# Nanobody edits at the surface of an actinomycete heme-degrading domain-containing protein

The surface covered by the nanobody comprised a helix near the target's C-terminus, the loop following it, and a second loop near the N-terminus. The target was a heme-degrading domain-containing protein from Actinomycetes. All structures and binding outcomes described here came from computation, and none was measured.

Target sequence: MARPEPTYTIEQLESEPVFDVPAFARDDATRLGEIAVAVIREWDRNLAVDIHIGDELAYRAQLGTTGQRNADVIQGKRLVAKKFGHSSLLARLKKDADPSIADGLDDSYKFWGGCIPIFVNGDLVATITTSGEPDVVDHEAAAEAVRRYLGEVAQRHDFVGASAGHPLAKR

Starting nanobody: QVQLQESGGGLVQAGGSLRLSCAASGNINSSYVMGWYRQAPGKEREFVAGIIFEYTRYADSVKGRFTISRDNAKNTVYLQMNSLKPEDTAVYYCAAESLSREERYWGQGTQVTVSS

Residues are numbered sequentially along each chain, without an antibody numbering scheme. Initially, CDR1 lay against target P17 and V18, CDR2 followed the helix from target R147 to Q155, and CDR3 reached target D20, L150 and H157. Framework residues Y37 and F47 packed on target F159. Each mutant was made from the current lead and compared with it; all edits were in the nanobody.

## The helix and its flanking loops

The R57->F + S98->A mutant ranked better than the starting design. In CDR2, R57 had hydrogen-bonded to the backbone of target Q155 and touched F159. The phenyl ring gave up that bond but lay against target A154, Q155 and F159, plausibly a good fit for an uncharged surface. CDR3 position 98 made no steady contact either way, although an indirect contribution could not be excluded. Both edits were kept.

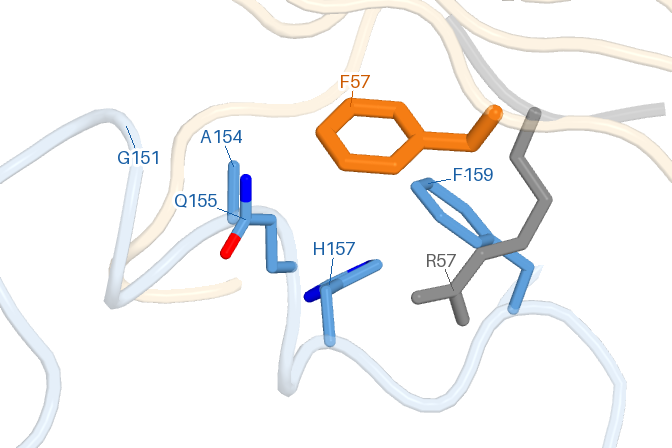
R57->F near target A154, Q155 and F159, with the old side chain gray, the new one orange and target residues blue. Here and below, any dashes link polar atoms that lie close in one sampled model; only those that persist from model to model count as bonds in the text.

S100->A + E102->R, both in CDR3, was predicted to improve binding and became the current lead. A100 retained serine's contacts with target D20 and V21 but not N121. As the pose shifted, position 102 left target N121 and only grazed H157. Removing a negative charge near an acidic part of the target may have helped, but the contacts offered no clear explanation.

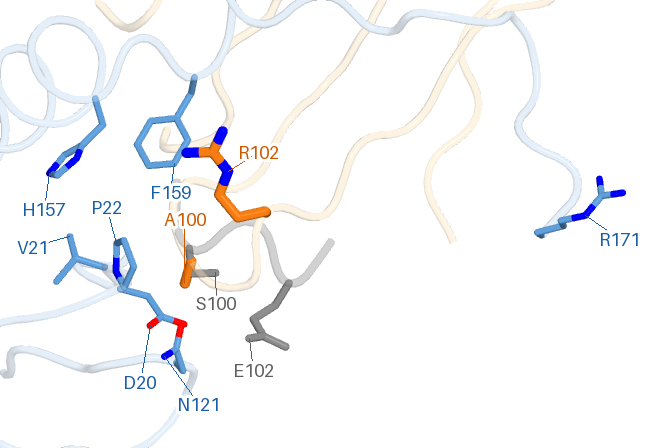
S100->A + E102->R with target D20, V21, N121 and H157.

F53->I + L99->V ranked far worse, and the complex could not be modelled with confidence. F53 in CDR2 had rested on target P17, R147 and L150, while L99 in CDR3 covered target L150, V153 and A154. Both replacements were smaller and β-branched, and may have left this largely nonpolar patch underfilled.

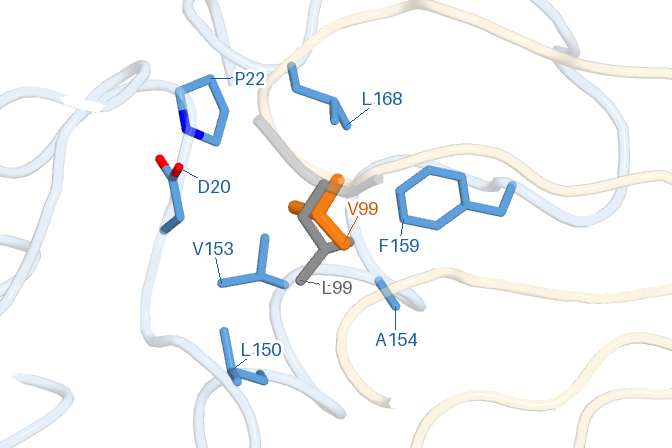
L99->V among target L150, V153 and A154.

The CDR2 pair Y55->M + F57->L was predicted to impair binding severely. Position 55 moved from target G151 to A154 and Q155, previously covered by F57, while L57 met target F159 instead. In the shifted pose, F53 also lost target R147 and L99 lost target A154. Aliphatic chains apparently did not reproduce the fit of the two rings along the helix.

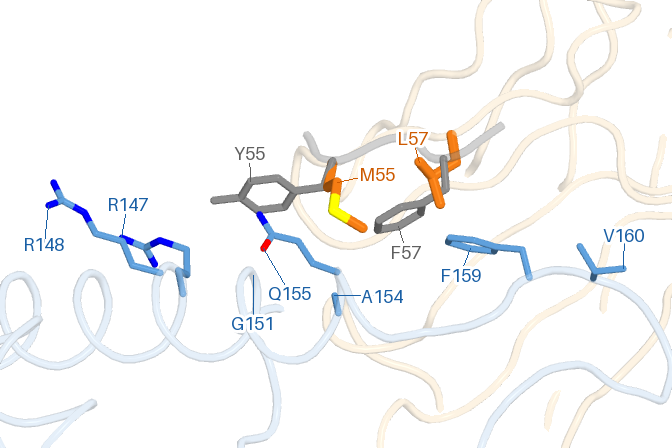
Y55->M + F57->L beside target G151, A154, Q155 and F159.

With F53->K + R104->K, the design ranked far worse and had no reliable pose. R104 in CDR3 had only brushed target F159 and A162, and its replacement preserved the charge. The likelier cause was thus the exchange of a ring against target P17 and L150 for a cation near target R147, though the edits were not separated.

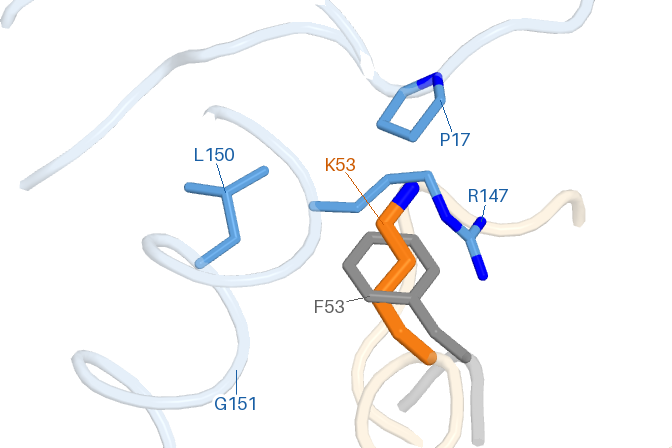
F53->K laid onto the earlier design's pose, with target P17, R147 and L150.

## The N-terminal loop and neighbouring helix face

N29->Y + R104->L also ranked far worse. N29 in CDR1 had packed on target V18, whereas the bulkier tyrosine only skimmed target S15, P17 and R147. L104 lost arginine's marginal contacts. The pose changed, breaking the hydrogen bond from S30 to the target S15 backbone and separating S31 from target P17, which suggested that CDR1 had been unseated.

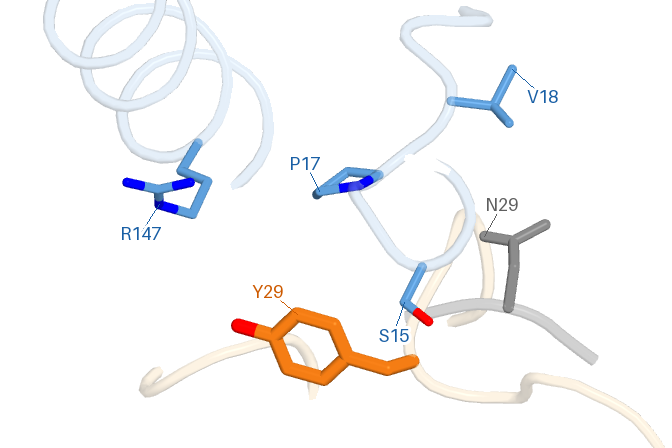
N29->Y near target S15, P17, V18 and R147.

The single edit L99->I was predicted to impair binding. Isoleucine kept target L150 and V153 but exchanged A154 for V21, and the shifted nanobody lost its contacts from S31 to target P17 and from R101 to target N121. Because the two side chains are isomers, the result pointed to shape: branching next to the backbone seemed to suit this site less well.

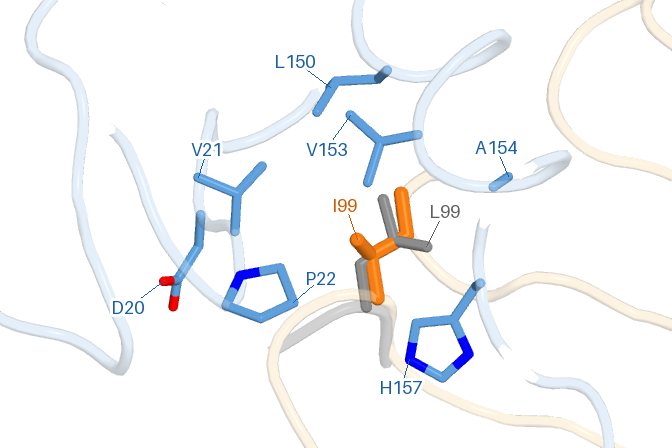
L99->I among target V21, L150, V153 and A154.

S31->G + R102->L ranked worse than the current lead. S31 in CDR1 had touched target P17 and hydrogen-bonded to the V18 backbone. Glycine did neither, and neighbouring S30 lost its bond to target S15. L102 gave up only a faint contact with target H157, so loss of the serine hydroxyl was a plausible but unisolated cause.

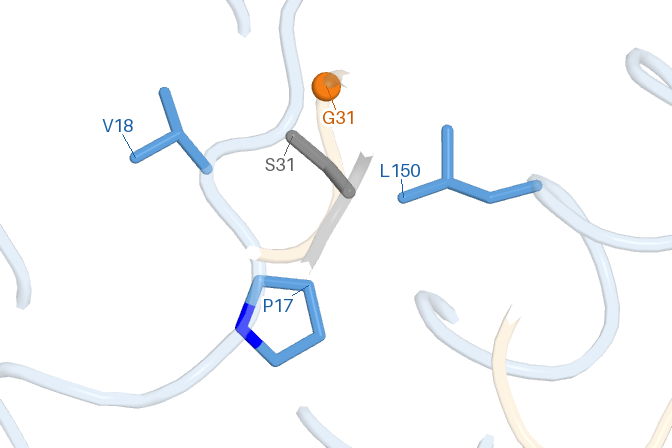
S31->G beside target P17 and V18.

A large predicted impairment of binding followed F53->L + R104->W, which yielded no trustworthy pose. Leucine preserved the hydrophobicity of F53 but lacked the flat face that had met target P17, R147 and L150. Tryptophan added bulk at a position that had scarcely reached the target. Either edit could have contributed, although every replacement of F53 had now accompanied an unresolved complex.

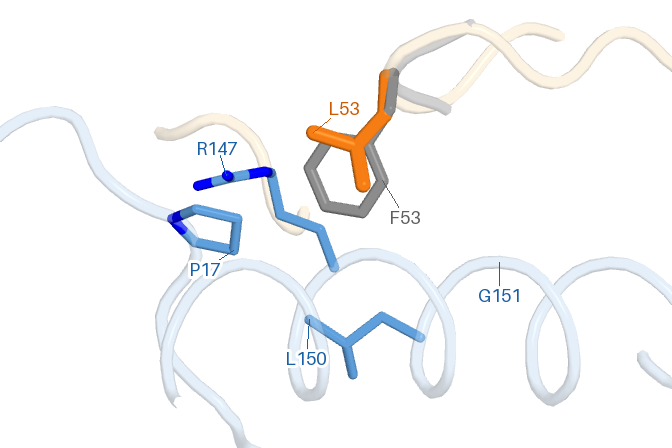
F53->L with target P17, R147 and L150.

## The helix backbone and the H157–F159 segment

Y32->I + Y55->N + A98->R ranked better, and all three edits were carried forward. Y55 had simply packed on target G151; asparagine kept that contact and added a hydrogen bond to the target R147 backbone. Glycine leaves the main chain of a helix accessible, which may have suited a short amide. Positions 32 (CDR1) and 98 lacked steady contacts before and after, but could have influenced loop shape. In the new pose, N29 and S31 formed backbone-to-backbone bonds with target V18, while S30 released target S15.

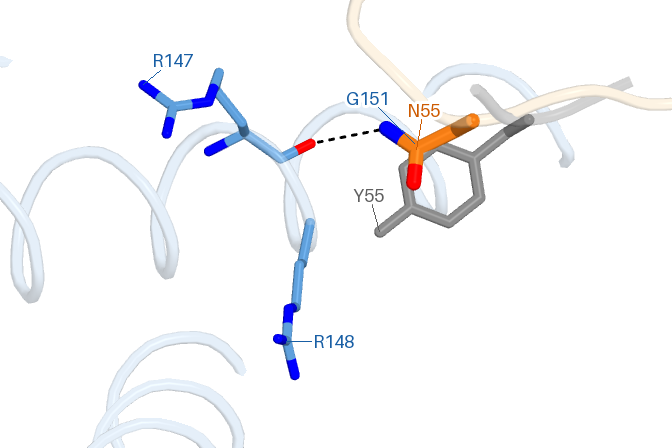
Y55->N beside target R147, R148 and G151.

N55->Q + R102->L was predicted to impair binding greatly. Glutamine, longer by one methylene, still touched target G151 but missed the R147 backbone. In the current lead, R102 had come to form a salt bridge with target D158, which leucine replaced with packing on target F159. The loss of either polar interaction could have accounted for the result.

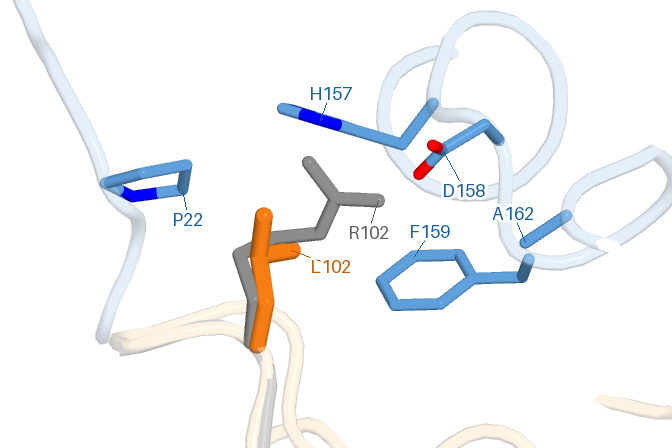
R102->L near target H157, D158 and F159.

On its own, R102->K ranked far worse. Despite its positive charge, lysine retained neither the salt bridge with target D158 nor any other steady contact. The pose moved, and F53 lost a contact with target F19. The reach and broad hydrogen-bonding edge of the guanidinium group therefore appeared to matter, beyond charge alone.

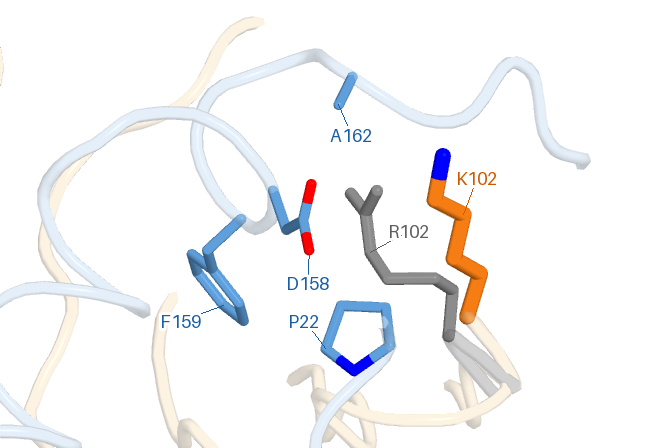
R102->K near target D158 and F159.

The reversion N55->Y was predicted to impair binding sharply. Tyrosine lay on target R148 and G151 without bonding to the R147 backbone. The accompanying shift cost S31 its backbone-to-backbone bond with target V18 and brought E54 close to the like-charged target E144. Earlier leads had accommodated tyrosine, but in this background the short amide was clearly favored, probably for its hydrogen bond.

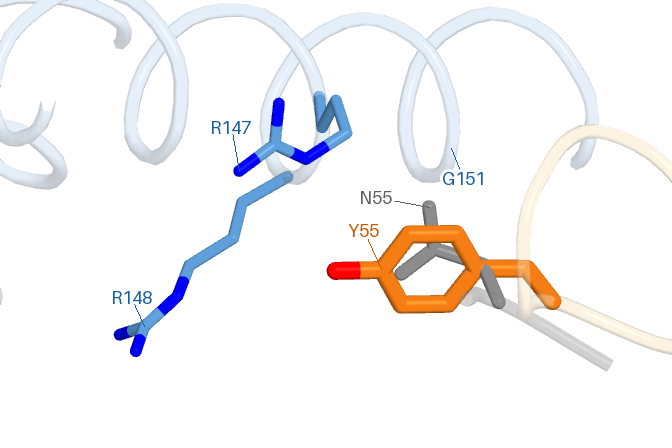
N55->Y against target R147, R148 and G151.

## The interface rim and backbone contacts

R101->S, in CDR3, ranked better and became the current lead. Arginine had packed on and hydrogen-bonded with target N121, whereas serine made no steady contact. Elsewhere, the S31 backbone gained a bond to target D20 and A95 met target F159, although E54 approached target E144. Releasing the peripheral contact may have let the nanobody settle better on the main surface.

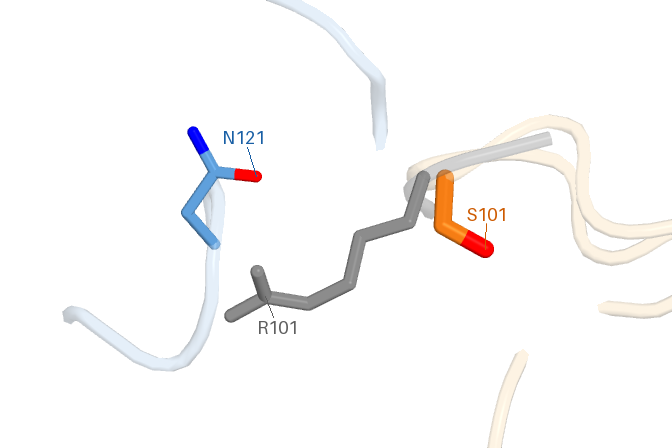
R101->S near target N121.

S30->F + S31->D + E97->D ranked far worse. Position 30 in CDR1 stayed marginal. D31 merely packed on target V18, losing serine's hydrogen bonds to V18 and D20 and placing a negative charge near an acidic loop. In CDR3, the shorter D97 lost glutamate's hydrogen bond to target H157 and its packing on F159. The bond from N55 to target R147 also disappeared, so the losses spanned all three CDRs and could not be assigned to one edit.

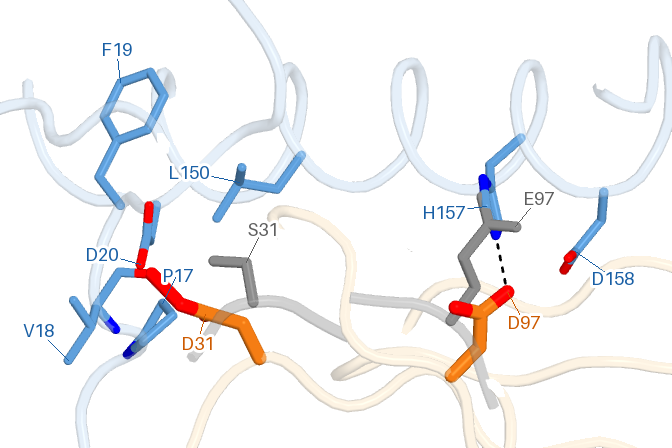
S31->D + E97->D with target V18, D20, H157 and D158.

## What the predictions favor on this target

The best design was the lead produced by R101->S. It ranked far better than the start and had a confidently predicted interface. Altogether it carried Y32->I + Y55->N + R57->F + S98->R + S100->A + R101->S + E102->R.

Final nanobody: QVQLQESGGGLVQAGGSLRLSCAASGNINSSIVMGWYRQAPGKEREFVAGIIFENTFYADSVKGRFTISRDNAKNTVYLQMNSLKPEDTAVYYCAAERLASRERYWGQGTQVTVSS

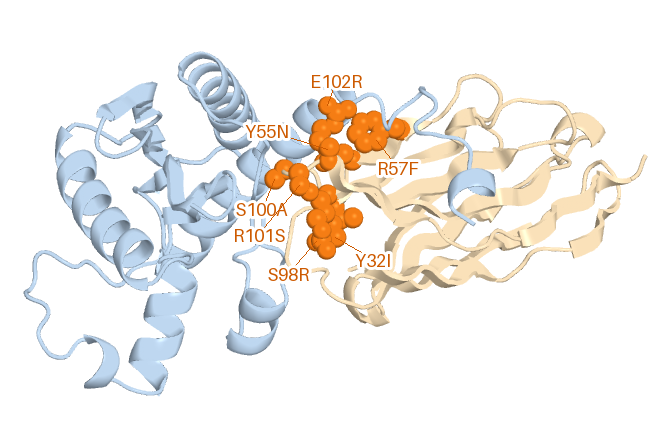
The whole final complex, with the target pale blue, the nanobody pale orange and side chains differing from the start as orange spheres.

Along the helix, the predictions favored shape-matched nonpolar side chains: F53 over target P17, F19, R147 and L150, L99 over target L150, V153 and A154, and F57 over target A154 and Q155. Beside target G151 they favored a short amide, N55, able to bond to the target R147 backbone.

At the N-terminal loop, the preferred designs kept the small polar N29 and S31 bonded to target V18. On the other side, E97 reached target H157, R102 and R104 paired with target D158, and V33, Y37 and F47 packed around target F159. Serine was favored over arginine at the peripheral position 101.

The clearest changes to avoid, each tested alone, were isoleucine at 99, lysine at 102 and tyrosine at 55 in the later background. Combined edits also argued, less directly, against replacing F53 or F57, enlarging N29, removing the S31 hydroxyl or shortening E97.